Researcher: The target is bacterial elongation factor Ts: MKRKNIMNNSESTKAISIELIKSLREKTSASVMECKRALVEVEGDFEKAIALLKKKGIAIAQKKANRATKEGCIGAYIHTGGKLGVLVEVNCETDFVARTPEFNEIINDIAMQIAASDPKYIDTSSITQECIDEVKASLLKEIEASSEPIEDKDKLLEEKLKIYLSEVSLYDQPFIKDPALTIRELIQNAIAKFGENITISRFIRYKLGEA

The starting minibinder is: SQIEELIADVERLADGANGMSEDDIAFEVHTLYQKHMRRARREGASAEDKELIYDLYQMARGAKAIYEREGGTKKGAQILFLRELRADLVELAQ

This is the structural model for those sequences.
């Protein structure tokens, strides 16, 4: 049953306006039809529509995640002053997507992100369990060295590990141009938008004077 | 000390921000966050480190709430964020 028999005029019926659809599209980068469908499904609740579209975008990205990506582009960023530079390879499935301005804009943003953040890894899957365990052991020693009473060491350790991973894993970093998104979410949105798998394959970062 | 150096870095960035692009400000905010987060890990925790680590984490998440609240320019919100962060760090240092 999609309708309630009891309605509050000010709270339960709201026309889904073109302006609300446009606002959701700008926020989520989903198609007009997906935004309209999401707003209808959640009865005009803007925040629930965002969450629904995010969940759908994640599902689309997961379905495409194993598809081969043999096309793409090399992005480049040279920071102001010429003392810091990045090359990054971002792959997609077809040359058609690789040539779009929208795809290349994402690549340039990723190159700038790498320059700013100096990630050690592309993704947490690149980090061995041994390395994770070593980081956890180090963080636990820091927690135990604290003079403050600690009510839940496991929770504090998990929080500190999350912060560490958000620093060193490119996919888990907040996007510097829109910190409400991680790089993972930026890529997931792109996969949903283009309908192709997209991967960050490799990068190199040069800073003047570093060995 | 680390917090005194962080306060100085944040103040220097805030003072110079009018001459920078919005992208360069976002870049330098994140660079300061990474610099000081790596130092905090290397030098170990003190009783005060919880608040410092939390402020560093907030630094990476930027000035979005201020931008939305003020309704002004993105650069204006970035500068206000840096000023408020400096004030919080000064309070932490006491």
């Amino acid at each position: 049953m999609k309708r309630k028999n009891i309605m509050n005029n000010s709270e339960s019926t709201k026309a889904i306006s073109i302006e609300l659809i446009k606002s959701l599209r700008e926020k989520t980068s989903a198609s007009v039809m997906e935004c309209k469908r999401a707003l209808v499904e959640v009865e005009g609740d803007f925040e629930k529509a965002i969450a629904l579209l995010k969940k759908k975008g994640i599902a689309i990205a997961q379905k495409k995640a194993n598809r081969a990506t043999k096309e793409g582009c090399i992005g480049a960023y040279i920071h102001t002053g010429g003392k810091l530079g990045v090359l990054v390879e971002v792959n997609c499935e077809t040359d058609f997507v690789a040539r779009t301005p929208e795809f290349n804009e994402i690549i340039n943003d990723i190159a700038m992100q790498i320059a700013a953040s100096d990630p050690k890894y592309i993704d947490t899957s690149s980090i061995t369990q041994e390395c994770i365990d070593e980081v956890k052991a180090s963080l636990l020693k820091e927690i135990e060295a604290s003079s403050e009473p600690i009510e839940d060491k496991d929770k504090l350790l998990e929080e500190k590990l999350k912060i560490y991973l958000s620093e060193v894993s490119l996919y888990d970093q907040p996007f510097i141009k829109d910190p409400a998104l991680t790089i993972r979410e930026l890529i997931q949105n792109a996969i949903a938008k283009f309908g192709e798998n997209i991967t960050i394959s490799r990068f190199i970062r040069y800073k003047l004077g570093e060995a | 000390s680390q917090i005194e150096e962080l306060i100085a870095d944040v103040e220097r960035l805030a003072d110079g921000a009018n001459g920078m692009s919005e992208d360069d400000i976002a870049f330098e905010v994140h660079t300061l966050y990474q610099k000081h987060m790596r130092r905090a890990r290397r030098e170990g925790a003190s009783a005060e480190d919880k608040e410092l680590i939390y402020d560093l984490y907030q630094m990476a998440r930027g000035a979005k709430a201020i931008y939305e609240r003020e309704g002004g320019t993105k650069k204006g919100a970035q500068i206000l964020f840096l000023r408020e962060l400096r004030a919080d760090l000064v309070e932490l240092a006491q």

Modeller: All structures and outcomes here are computed, not measured.

Researcher: Suppose someone makes the swap Q34M in the binder. Is that an upgrade for binding?

Modeller: No, the prediction is more of a wash. Q34, on helix 2, only grazes the target's S117 and E167. Methionine rests against E167, but a nonpolar side chain probably gains little from a charged partner. The starting design remains the incumbent.

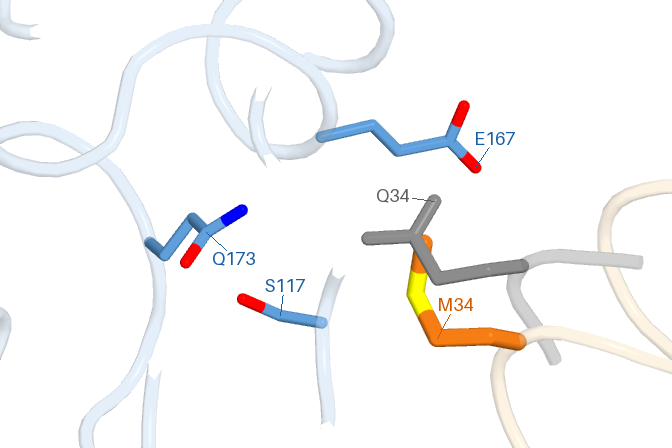
Q34M, with the old side chain in gray, the new one in orange, and target residues S117, E167 and Q173 in blue. Dashes in these pictures mark polar contacts in a single prediction; the text follows the consensus of the predictions, so the two can differ.

Researcher: What happens to binding in the F27L mutant?

Modeller: It is predicted to fall sharply. F27, on helix 2, nestles among the target's Y77, H79, L84, M112, A115 and A116. The mutant has no reliable placement on the target. Leucine is still hydrophobic, so this pocket seems to need the ring's size and shape too.

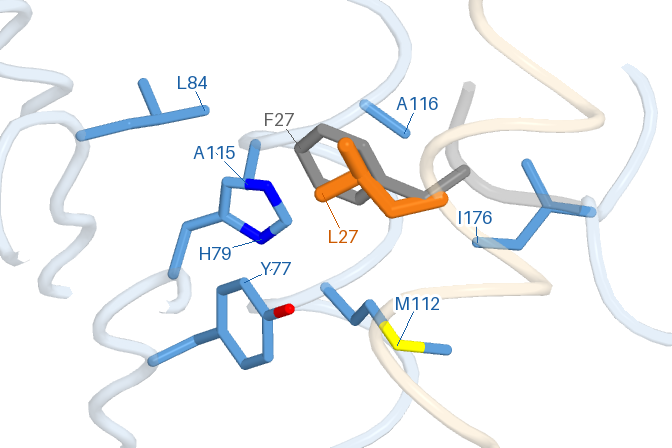
F27L amid target residues Y77, H79, L84, M112, A115 and A116.

Researcher: Is K50Y predicted to improve on the incumbent?

Modeller: No, they are roughly equal. K50, on helix 3, makes no lasting contact, and tyrosine only brushes the target's K160. The position looks too peripheral to matter much.

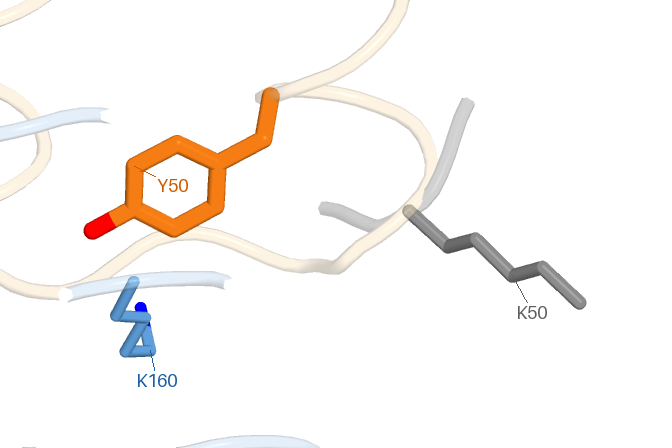
K50Y near target K160, with the old binder laid onto the new pose.

Researcher: If built, would the A60P mutant beat the incumbent at binding?

Modeller: By prediction, yes, and it becomes the incumbent. A60, on helix 3, hardly reaches the target's P179, whereas proline sits against both K177 and P179. Proline usually strains a helix, but its compact ring may fit this target loop. The binder also shifts on the target, so the gain may not be purely local.

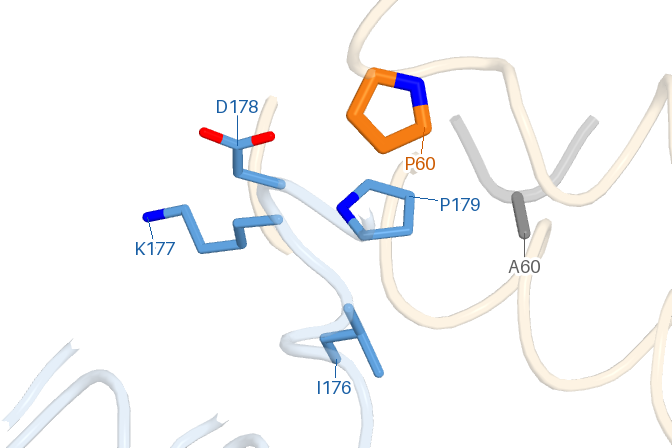
A60P beside target K177 and P179, with the old binder laid onto the new pose.

Researcher: Does E28Q improve affinity?

Modeller: No, predicted affinity drops. E28, on helix 2, hydrogen-bonds to the target's H79, and the mutant cannot be placed with confidence. Glutamine is similar in size and can also hydrogen-bond, which suggests that the negative charge matters.

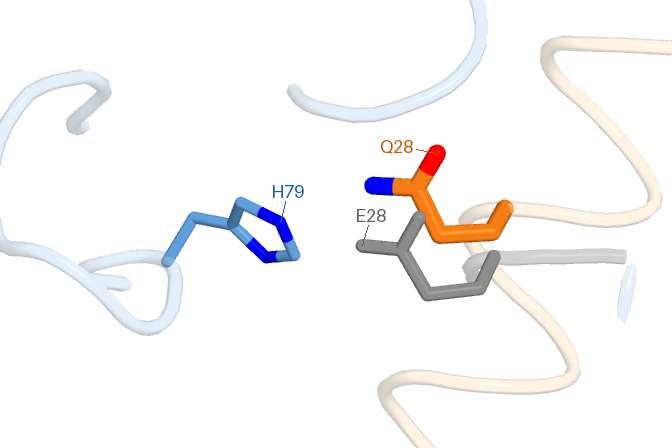
E28Q next to target H79.

Researcher: Suppose we take K64Y. Would that be an upgrade?

Modeller: No, a predicted downgrade. Both side chains at this helix 3 position merely skim the target's E26, and the binder's H30 even gains packing against target S117. The contacts don't explain the loss.

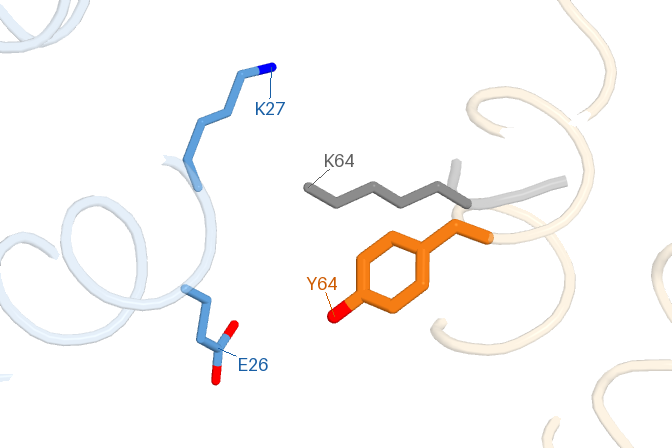
K64Y near target E26 and K27.

Researcher: How does binding respond to D23Q?

Modeller: It is expected to go down. D23, on helix 2, leans on the target's M112 and forms a salt bridge with its K177. Neutral glutamine cannot keep that charge pairing, which may be why the mutant has no dependable pose.

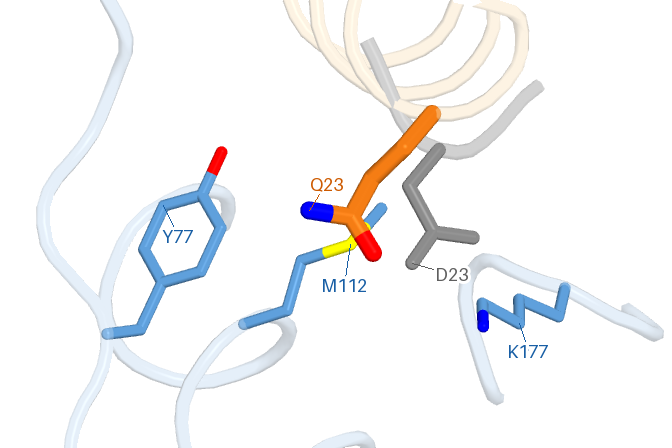
D23Q with target Y77, M112 and K177.

Researcher: Is R61E a predicted improvement on the incumbent?

Modeller: No, a step backward. R61, on helix 3, lies against the target's A180 and near its positively charged K27. Reversing the charge might look helpful, yet the mutant's placement is uncertain. One possibility is that the target's nearby D178 repels glutamate.

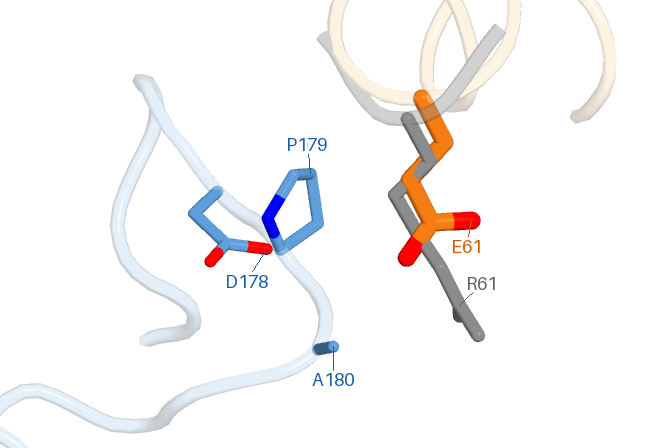
R61E beside target D178, P179 and A180.

Researcher: Would an F27H mutant outdo the incumbent?

Modeller: It is predicted to fall far short, with no trustworthy pose. The binder's F27 contacts the target's Y77, H79, L84, A115 and A116. Histidine keeps an aromatic ring, but a smaller, more polar one, probably ill suited to this largely nonpolar pocket.

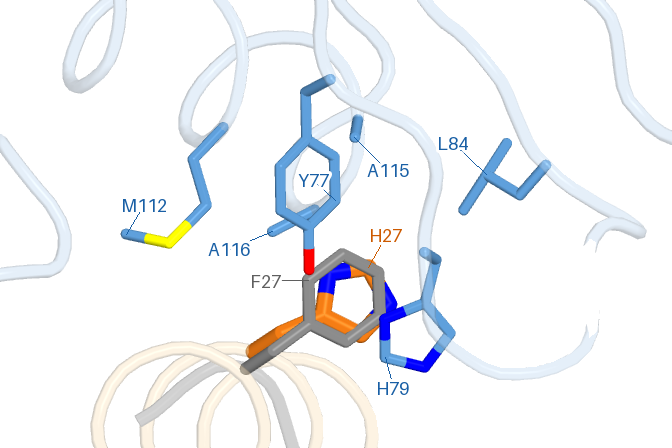
F27H amid target Y77, H79, L84, M112, A115 and A116.

Researcher: Does affinity rise with E28R?

Modeller: No, computed affinity drops steeply, and no convincing pose emerges. A long, positive side chain replaces the glutamate that hydrogen-bonds to target H79. Removing the charge hurts and reversing it hurts more, consistent with a preference for an acid here.

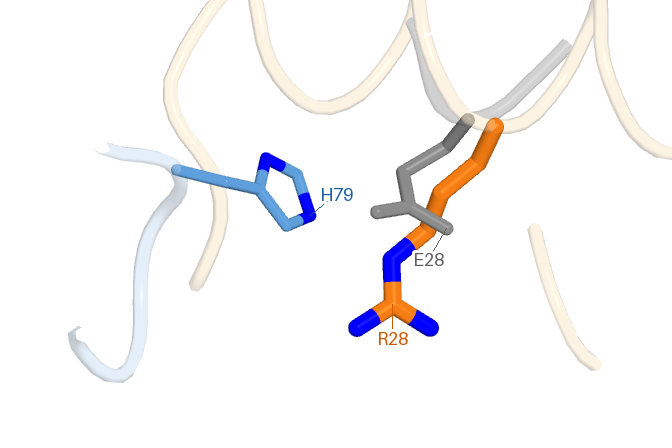
E28R next to target H79.

Researcher: Suppose the swap is P60F. Is that an upgrade?

Modeller: No, it is modelled as a downgrade. The binder's P60 fits against target K177 and P179, while the mutant has no clear bound position. With proline ahead of both alanine and phenylalanine, this spot may reward modest bulk or proline's backbone shape.

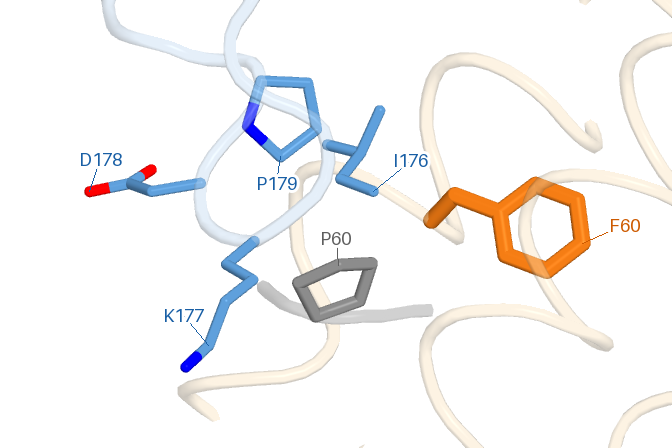
P60F near target K177 and P179, with the mutant laid onto the earlier design's pose.

Researcher: What does F27T do to binding?

Modeller: Predicted binding plunges, and the pose is unresolved. Threonine is short and partly polar, so it presumably cannot fill the space that phenylalanine occupies between the target's Y77, H79, L84, A115 and A116.

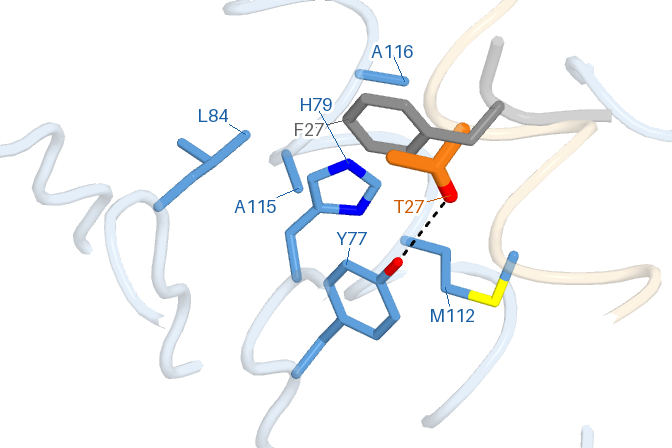
F27T amid target Y77, H79, L84, M112, A115 and A116.

Researcher: Is Y57Q expected to improve on the incumbent?

Modeller: Yes, by a wide margin, and it joins A60P in the new incumbent. Y57, on helix 3, presses against the target's P174 and P179. Glutamine keeps only the P179 contact, while the binder's R41 gains packing against target I163. Shedding the bulky ring may let the helices settle better, despite less contact locally.

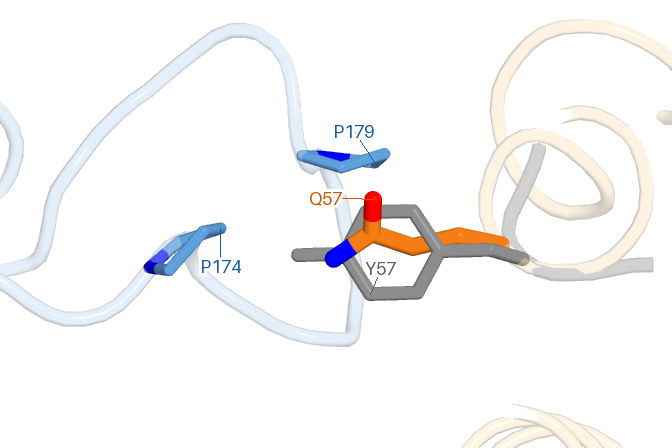
Y57Q beside target P174 and P179.

Researcher: Assuming A26I were built, would it beat that design?

Modeller: Yes, according to the prediction, so it is carried forward too. A26, on helix 2, scarcely meets the target's M112. Isoleucine reaches M112, I176 and K177, plausibly filling a hydrophobic gap. That appears to outweigh the binder's P60 losing its packing against target P179.

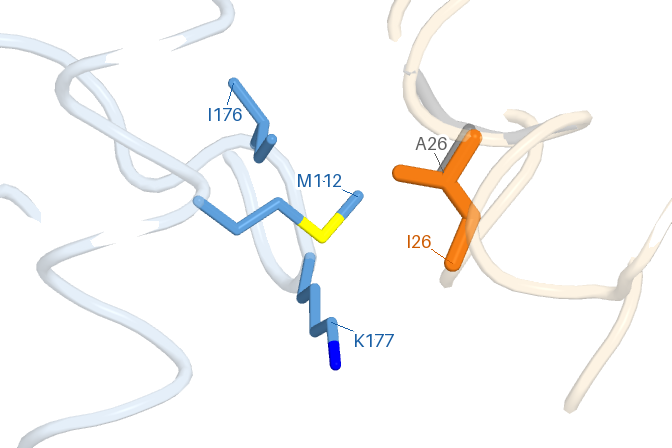
A26I with target M112, I176 and K177.

Researcher: Does R61A improve affinity?

Modeller: No, predicted affinity is steady, and the incumbent stays. The binder's R61 now forms a salt bridge with target D178 and lies against P179 and A180, while alanine makes no persistent contact. Losing those interactions may be offset by relieving the repulsion from target K27.

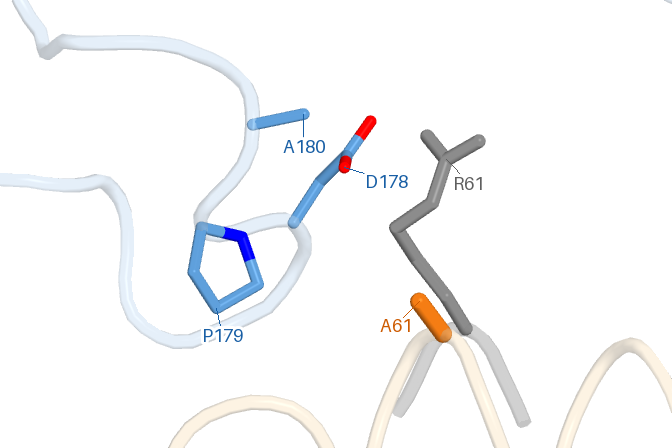
R61A beside target D178, P179 and A180.

Researcher: Suppose someone swaps in H30F. Would binding get an upgrade?

Modeller: No, it is computed to be a wash, so H30 remains. This helix 2 histidine contacts the target's A116 and I176 and hydrogen-bonds to its S117. Phenylalanine covers the same residues without that bond, perhaps making up the difference through packing.

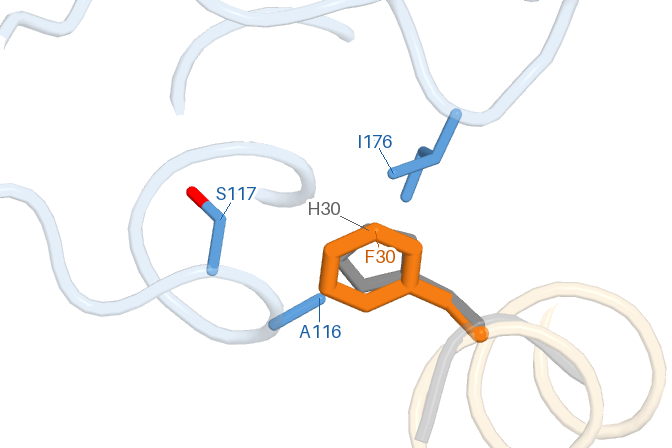
H30F with target A116, S117 and I176.

Researcher: What happens to binding with F27Q?

Modeller: It is predicted to weaken greatly. Glutamine still touches the target's H79 and A116 and hydrogen-bonds to the backbone of its M112, but no longer packs against Y77, L84 or A115. The binder's I26 also loses its packing against M112. A hydrogen bond apparently cannot replace the ring's hydrophobic fit.

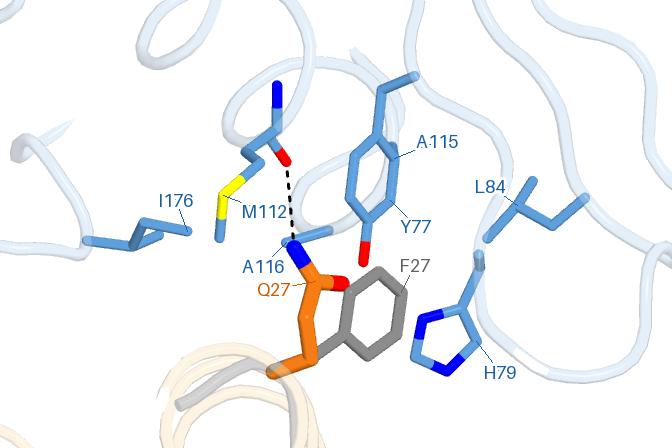
F27Q amid target Y77, H79, L84, M112, A115 and A116.

Researcher: Which design comes out best overall?

Modeller: The one carrying A26I, Y57Q and A60P, which has a confidently modelled interface and is predicted to bind far better than the start: SQIEELIADVERLADGANGMSEDDIIFEVHTLYQKHMRRARREGASAEDKELIYDLQQMPRGAKAIYEREGGTKKGAQILFLRELRADLVELAQ

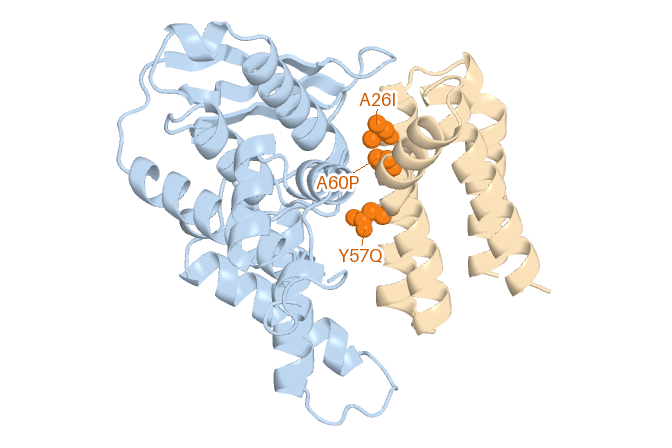
The final complex, with the target in pale blue, the binder in pale orange, and side chains that differ from the start as orange spheres.

Researcher: What does this target want from a binder?

Modeller: Above all, the predictions favor phenylalanine at binder position 27, in the pocket around target Y77, L84 and M112. Leucine, histidine, threonine and glutamine all do far worse. Beside it, they favor a hydrophobic isoleucine at 26 and acids at 23 and 28. D23 pairs with target K177, while the case for E28 rests on its mutants, since its bond to target H79 is not among the final contacts. Position 30 accepts histidine or phenylalanine. The binder's D24 hydrogen-bonds to target T80 and its R41 pairs with target E167, though no mutant tests either.

On helix 3, facing the target's loop around P179, the predictions favor glutamine at 57 and proline at 60. Position 61 tolerates arginine or alanine. They argue against glutamate there, and against large aromatic side chains at 57, 60 and 64.